Mutating a helical minibinder against an archaeal glutaredoxin-domain protein

A loop tryptophan, the only one in the chain, marked the binding site on the target, a glutaredoxin domain-containing protein from Methanomicrobiales. The site also included a pair of aspartates, a strand and a glycine-cysteine-leucine loop. All structures and binding effects described here were computed, not measured.

Target sequence: MAEVILYSQEKHPQCEVLKGALREQGVPYQEINIRTPEAVSELKRHGCLALEPPVIGVRMQDRFANVLTNDDLFWDGNLIREAVRDLVTGIR

Starting binder, 85 residues: GLSPEEAYRALEVALKFHQNRLLAMRAFRREHGKKGEERLLAMADDAVEQIVEYLLEAGVSPELVEELEDEIEERIEEIVEEVLA

Structure prediction before any mutation:
């Protein structure tokens, strides 16, 4: 079963932009605070060292099938909406 | 430090992570033409640097990381070729 996981931070404008885009597309997601030790450990176990929020991924059981970091999601301060669309489409 | 076997396992974990993120940007590259390709190549260069940092943080000796850097670059180039295909 594929799950969309959003690693986020409170009061973070880019996280709010991403959440808005996910809601507009009707995508259910689990939100996890990126600063928790559990989130840091899970991301590190899957190869992600840089933890600037947001980080979004599709998890299938114990692995990430698709993952995008802050640097992948935003270009020139704007959300790359086709990246979100393609991430979500890959779970269908 | 880590044994060579542990270092290669860490390398494969990091390579899988960056492969997934680079492949996820395929549509972006196509929709933005040459500028999208330039962005992808910049992401690939950044991925090499991030893998090196990941291995050092995992405890791989700097000497072994230096020996692996050419392999890291080759593996990332293969992924980029796949994305551009």
């Amino acid at each position: 079963m594929a799950e969309v996981i959003l690693y986020s931070q409170e009061k973070h404008p880019q996280c709010e932009v991403l959440k808005g885009a996910l809601r507009e597309q009707g995508v259910p997601y689990q939100e996890i605070n990126i600063r928790t030790p559990e989130a840091v450990s899970e991301l590190k176990r899957h190869g992600c060292l840089a933890l600037e929020p947001p980080v979004i991924g599709v998890r299938m059981q114990d692995r990430f099938a698709n993952v995008l970091t802050n640097d992948d999601l935003f270009w020139d301060g704007n959300l790359i909406r086709e990246a979100v669309r393609d991430l979500v489409t890959g779970i269908r | 430090g880590l044994s060579p076997e542990e270092a290669y396992r860490a390398l494969e974990v990091a390579l899988k992570f960056h492969q997934n993120r680079l492949l996820a940007m395929r549509a972006f590259r196509r929709e933005h033409g040459k500028k999208g390709e330039e962005r992808l190549l910049a992401m690939a260069d950044d991925a090499v640097e991030q893998i090196v940092e990941y291995l050092l943080e995992a405890g791989v000796s700097p000497e072994l990381v230096e020996e692996l850097e050419d392999e890291i670059e080759e593996r990332i180039e293969e992924i980029v070729e796949e994305v551009l295909a």

In the starting model, the binder's first helix laid F17 against target G47, C48 and V67, paired R21 with target D72, and set F28 on target W75 and I80. Its second helix offered R39 and Y54 to the backbones of target D71 and K44, respectively. Each variant was made by mutating the running best, initially this binder, and was compared with it.

L15→S + N20→I + V65→L was predicted to weaken binding greatly. Binder N20 had grazed target F64, A65 and V67, whereas binder L15 and V65 had no persistent target contact. The variant could not be placed reliably. Losing a polar group beside the target strand, or disturbing the binder's own packing, may have been responsible.

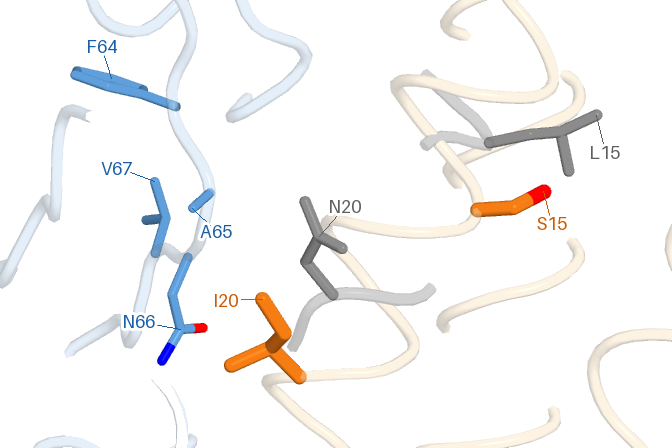
N20→I and L15→S with target F64, A65, N66 and V67; in close-ups, old side chains are gray, new ones orange and target residues blue. These views use one predicted model apiece and draw its polar contacts as dashes; a bond that most other predictions lack is treated as absent in the text.

With N20→K + M43→F, the modelled interaction got weaker. Both original residues lay at the margin of contact, binder N20 near the target strand and M43 near target D72. No dependable bound arrangement emerged, so the effects of the two larger side chains could not be traced.

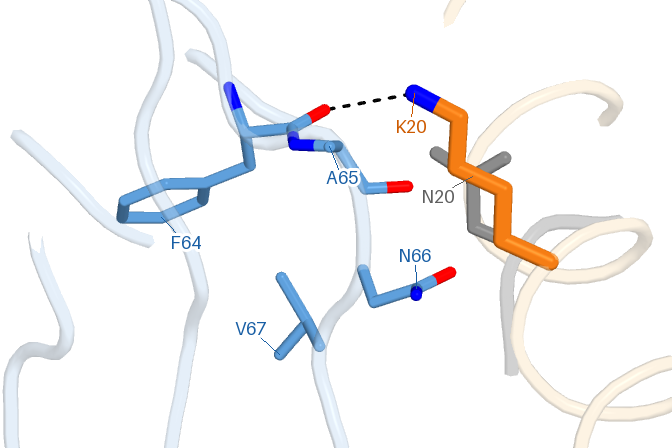
N20→K beside target F64, A65, N66 and V67.

R39→L + Y54→Q made the modelled interaction much weaker and left the binder's placement uncertain. Both second-helix residues had hydrogen-bonded to the target backbone, and the tyrosine had also rested on target K44, G47 and L49. Leucine has no side-chain donor and glutamine no ring, so two anchors were plausibly compromised together.

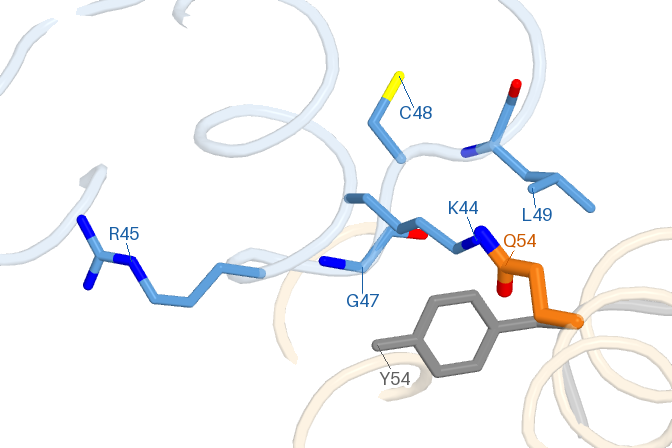
Y54→Q, overlaid on the earlier pose, with target K44, G47 and L49.

A large predicted loss of binding followed R21→H + A24→M. On the first helix, R21 had formed a salt bridge with target D72, and A24 had sat against target L68. No reliable complex was obtained, but the shorter, mostly neutral histidine would probably forfeit the bridge, and methionine might crowd the strand.

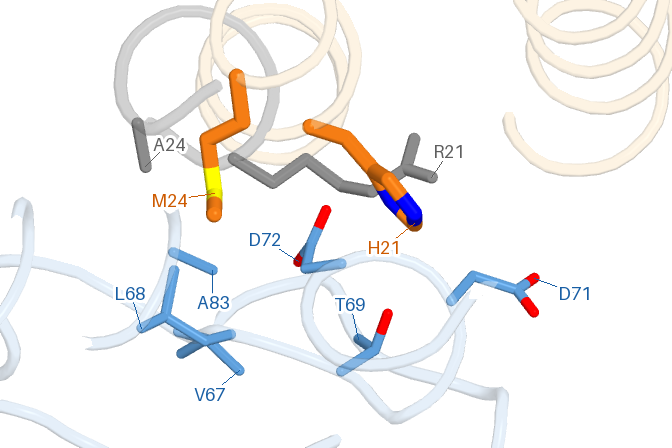
R21→H and A24→M near target L68, D71, D72 and A83.

F17→H + E53→W + Y54→Q was predicted to weaken binding sharply. All three original side chains had lain against the target loop running from G47 to L49. Reshaping so much of that surface may have spoiled the fit, although the uncertain model could not single out a mutation.

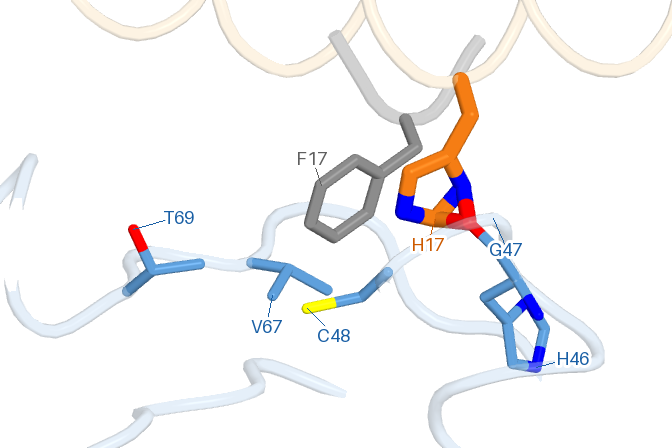
F17→H with target H46, G47, C48 and V67.

The modelled interaction weakened with A14→P + E66→Y + I76→L, and no clear binding geometry remained. Binder A14 had only brushed target G47, and the two third-helix residues had no lasting target contacts. Proline lacks the amide hydrogen that a helix needs, making distortion of the first helix a reasonable suspicion.

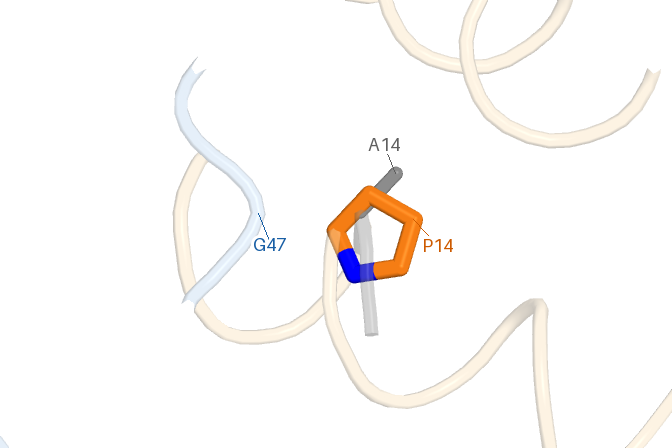
A14→P beside target G47.

F17→H + A27→H was predicted to strengthen binding and became the running best. Binder H17 kept the phenylalanine's contacts with target G47, C48 and V67, suggesting that a smaller, polar ring suited this loop. Binder A27 had scarcely reached target R85 and D86, whereas H27 lay against D86 and hydrogen-bonded to it. Either histidine, or both, could have supplied the gain.

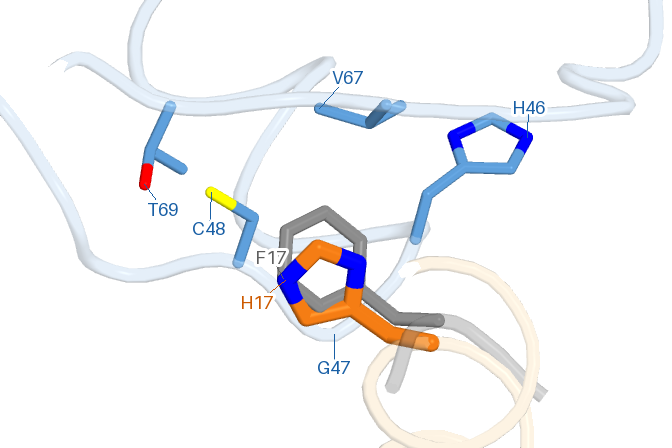
F17→H among target H46, G47, C48 and V67.

M43→N + Y54→A left the modelled interaction far weaker, without a trustworthy placement. Binder M43 had made only glancing contact with target D72, but Y54 had bonded to the backbone of target K44 and covered G47 and L49. Cutting that tyrosine back to a methyl group seemed the likelier cause.

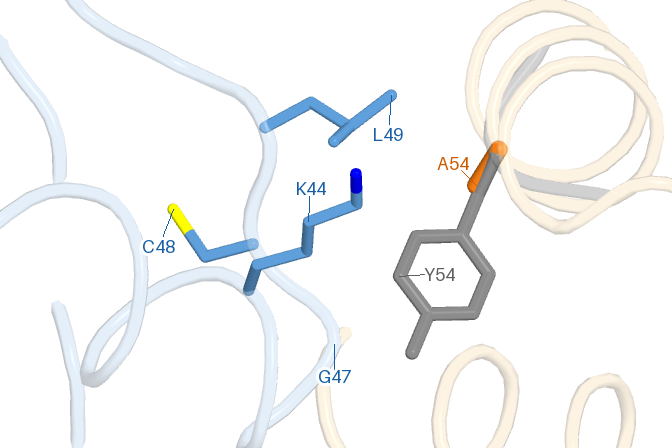
Y54→A, overlaid on the earlier pose, with target K44, G47, C48 and L49.

With E31→D + M43→K, the modelled interaction got stronger, and both mutations were carried forward. Binder D31 lost the glutamate's salt bridge to target R85 and stayed near the like-charged E82, which also lost a hydrogen bond from binder H32. However, where methionine had hardly engaged, binder K43 bridged to target D71 and D72 and bonded to the D71 backbone. Binder R39 gained a bridge to that aspartate too. Better charge matching at the acidic pair probably outweighed the losses.

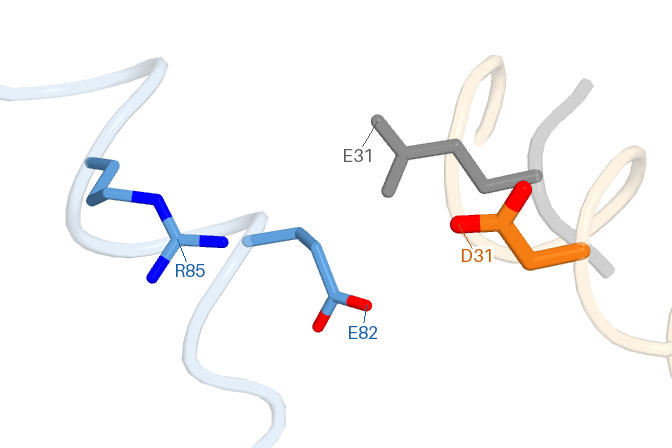
E31→D with target E82 and R85.

A24→I + A58→V was predicted to weaken binding severely. Binder A24 had lightly touched target L68, while A58, on the second helix, had no consistent partner. The complex was too uncertain to interpret, though a bulky, branched residue at position 24 may have hindered the first helix's approach.

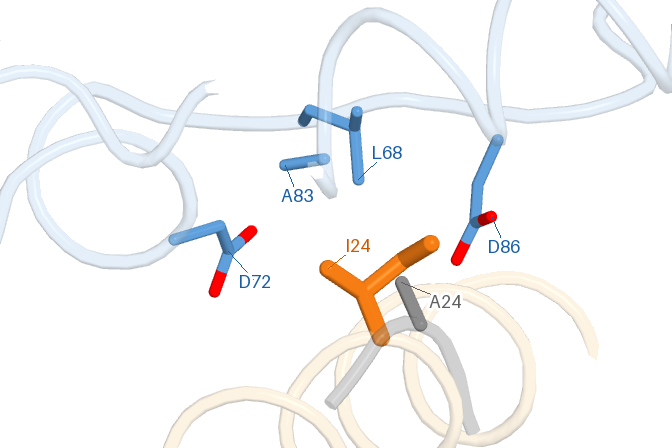
A24→I near target L68, D72, A83 and D86.

For A24→I + F28→L, the modelled interaction was much weaker. Binder I24 reached target L68, A83 and D86, while L28 kept target W75 but lost I80. The binder shifted, separating its V13 from target H46 and its H17 from target G47 and C48. New contacts with target N66 and E82 evidently did not compensate. The isoleucine may have gained local packing by displacing the helix.

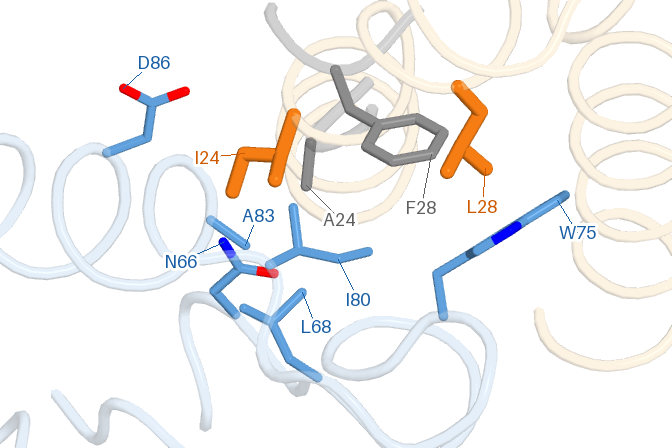
A24→I and F28→L with target L68, W75, I80, A83 and D86.

Y54→F + E57→Y greatly weakened predicted binding, and the binder found no well-defined position. Phenylalanine kept the ring but lacked the hydroxyl for bonding to the target K44 backbone. Binder E57 had formed a salt bridge with that same lysine, which neutral tyrosine could not reproduce. Removing both polar links plausibly loosened this end of the interface.

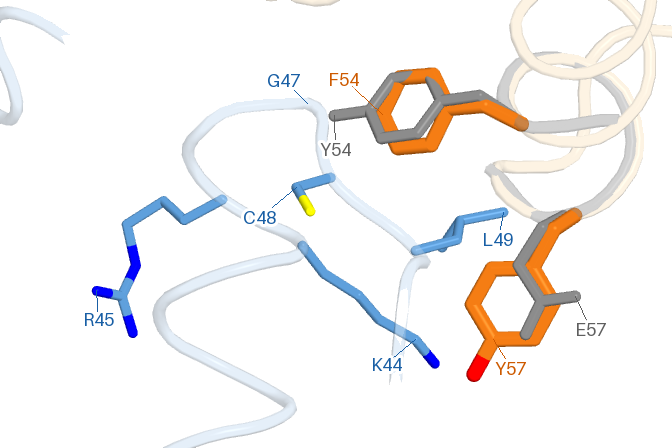
Y54→F and E57→Y, overlaid on the earlier pose, with target K44, G47 and L49.

The modelled interaction got weaker with K43→V + Q50→R. Binder V43 merely grazed target D72, giving up the lysine's bonds to both aspartates, and binder R39 lost its bridge to target D71 and its packing on W75. Previously unengaged, binder position 50 now bridged to target D71. The placement of positive charge therefore appeared to matter, beyond its mere presence.

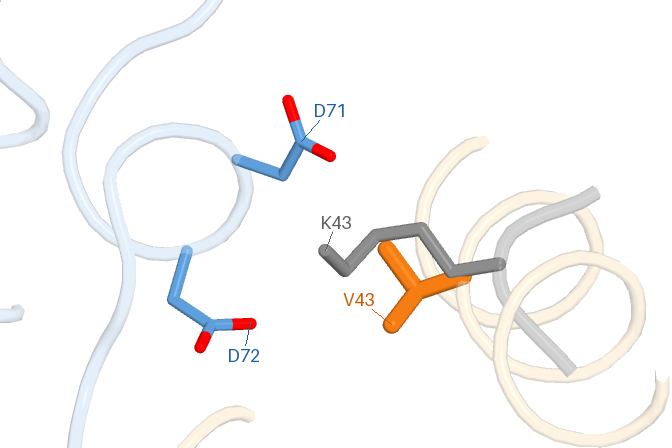
K43→V opposite target D71 and D72.

R26→E + R39→V was predicted to weaken binding. Binder position 26 had no sustained target contact with either side chain. Binder V39 still touched target W75 but lost the arginine's backbone bonds to D71 and F74 and its salt bridge to D71. Binder K43 also lost its bridge to target D72, suggesting that the two basic residues supported one another.

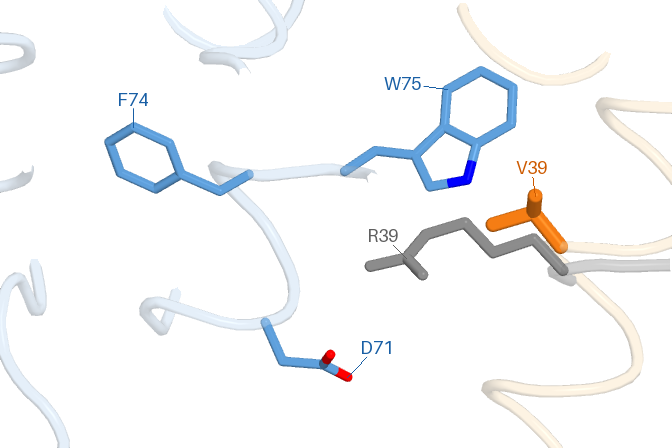
R39→V with target D71, F74 and W75.

R21→F + R39→K produced a far weaker modelled interaction and a different binding arrangement. Binder F21 lay on target L68 and A83 instead of pairing with D72. Binder K39 preserved the links to target D71 and W75 but not the backbone bond to F74. The lost charge at position 21 may have driven the rearrangement, although it was not tested alone.

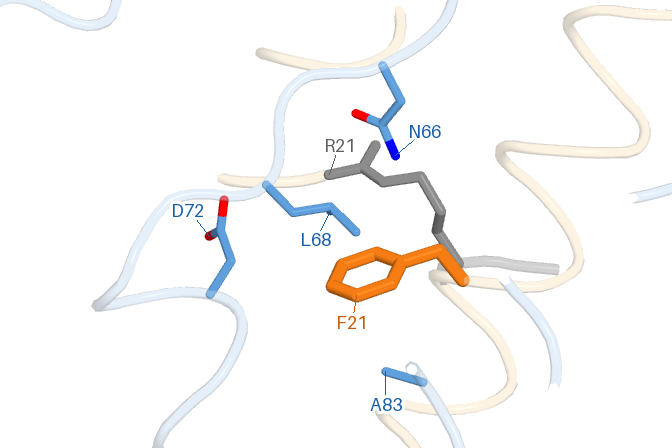
R21→F, with the old binder overlaid on the new pose, near target L68, D72 and A83.

Predicted binding fell steeply with L23→A + H27→F + R39→Y. Binder position 23 remained without a steady partner, and F27 touched target D86 without the histidine's hydrogen bond. Binder Y39 retained the backbone bonds to target D71 and F74 and the packing on W75, but no salt bridge. These polar losses may have contributed, but did not clearly explain so large a drop.

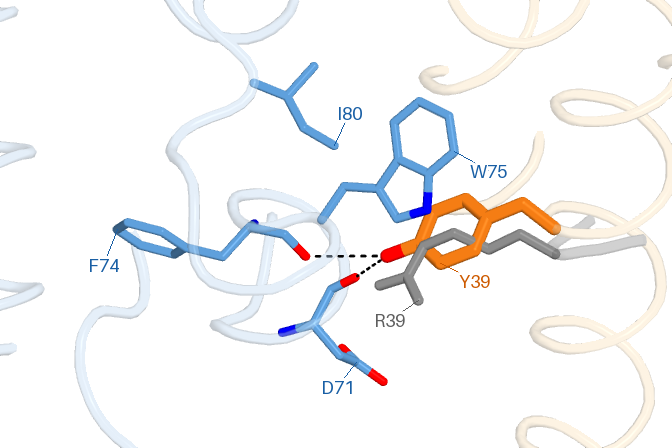
R39→Y with target D71, F74, W75 and I80.

H27→G + F28→L + A58→V made the modelled interaction stronger and became the running best. Binder G27 gave up the hydrogen bond to target D86, which was thus dispensable. Binder L28 held both target W75 and I80, as phenylalanine had, and V58 reached target K44 where alanine had not. Elsewhere, binder N20 gained a backbone hydrogen bond with target N66, and binder M25 settled on target L68 and D72, while binder R21 and K35 lost packing on target D72 and W75, respectively. A subtly better seating may explain the gain. Since L28 and V58 had each fared poorly alongside I24, the isoleucine became the likelier cause of those earlier losses.

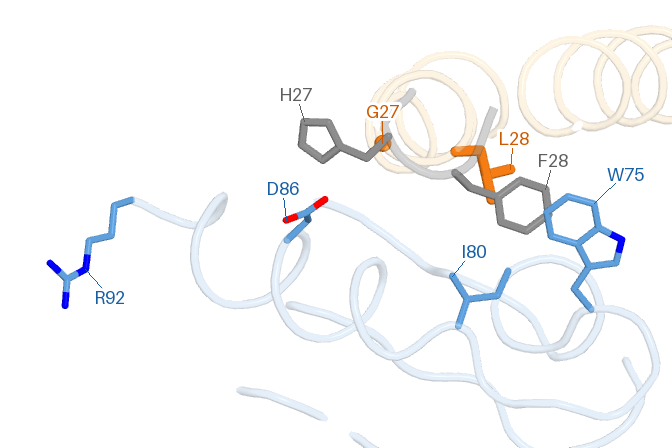
F28→L and H27→G with target W75, I80 and D86.

V13→M + E57→M was predicted to weaken binding substantially, and no credible docked geometry resulted. Binder V13 had rested on target H46, and binder E57 had paired with target K44 while touching L49. Methionine may have been too long for the first site, and it lacked the charge used at the second.

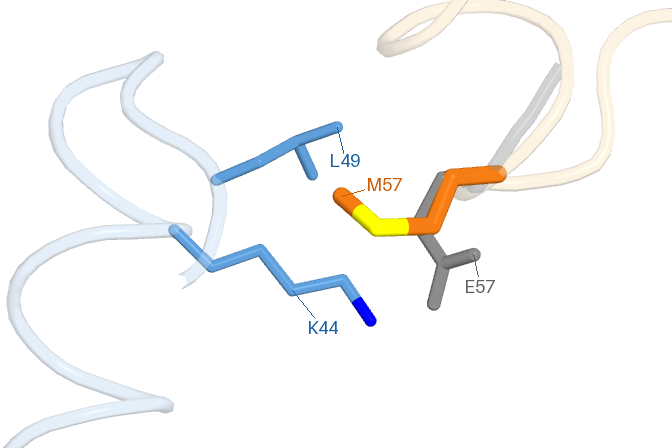
E57→M, overlaid on the earlier pose, with target K44 and L49.

With A24→S + R39→W + K43→Q, the modelled interaction became much weaker. Binder S24, like alanine, made only light contacts. Binder W39 lay against target W75 and I80 without the arginine's polar bonds, and binder Q43 only skimmed target D71 and D72. Added hydrophobic contact apparently could not replace two positive charges at the aspartate pair.

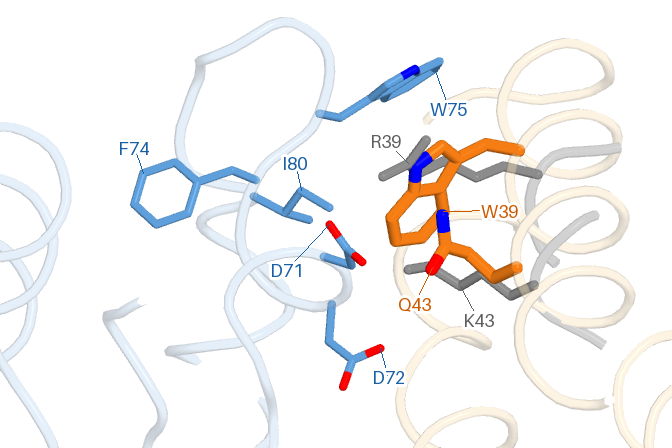
R39→W and K43→Q with target D71, D72, W75 and I80.

The best design overall carried F17→H + A27→G + F28→L + E31→D + M43→K + A58→V relative to the start. Its interface was modelled with confidence, and its predicted binding was far stronger than the starting binder's.

Final binder: GLSPEEAYRALEVALKHHQNRLLAMRGLRRDHGKKGEERLLAKADDAVEQIVEYLLEVGVSPELVEELEDEIEERIEEIVEEVLA

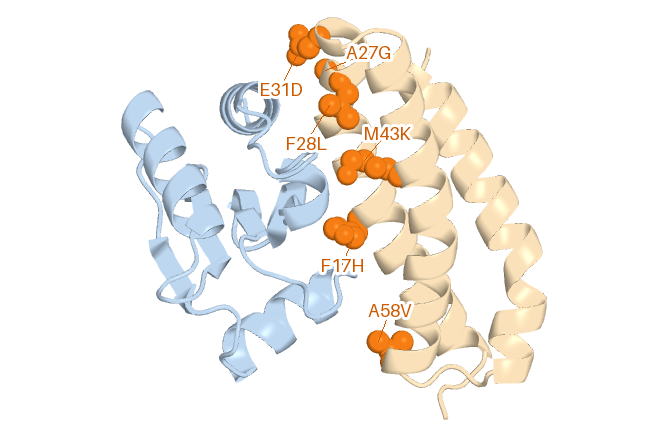
The final complex, with the target pale blue, the binder pale orange and side chains that differ from the start as orange spheres.

Because mutations always came in groups, preferences at single positions remained inferences. The predictions most clearly favored positive side chains around target D71 and D72, supplied by binder R21, R39 and K43, with R39 also reaching the target backbone and W75. At the other end, they favored binder Y54, whose ring covered the target loop while its hydroxyl bonded to the backbone, together with an acidic E57 and a compact, hydrophobic V58 beside target K44. Along the binder's first helix, they accommodated valine at 13 and a flat ring at 17 near target H46 and G47, asparagine at 20 beside the strand, methionine at 25 on target L68, and leucine or phenylalanine at 28 against target W75 and I80. They disfavored variants that added bulk at binder position 24, put proline in the first helix, replaced Y54 or E57, or exchanged the basic residues facing the aspartate pair for neutral ones.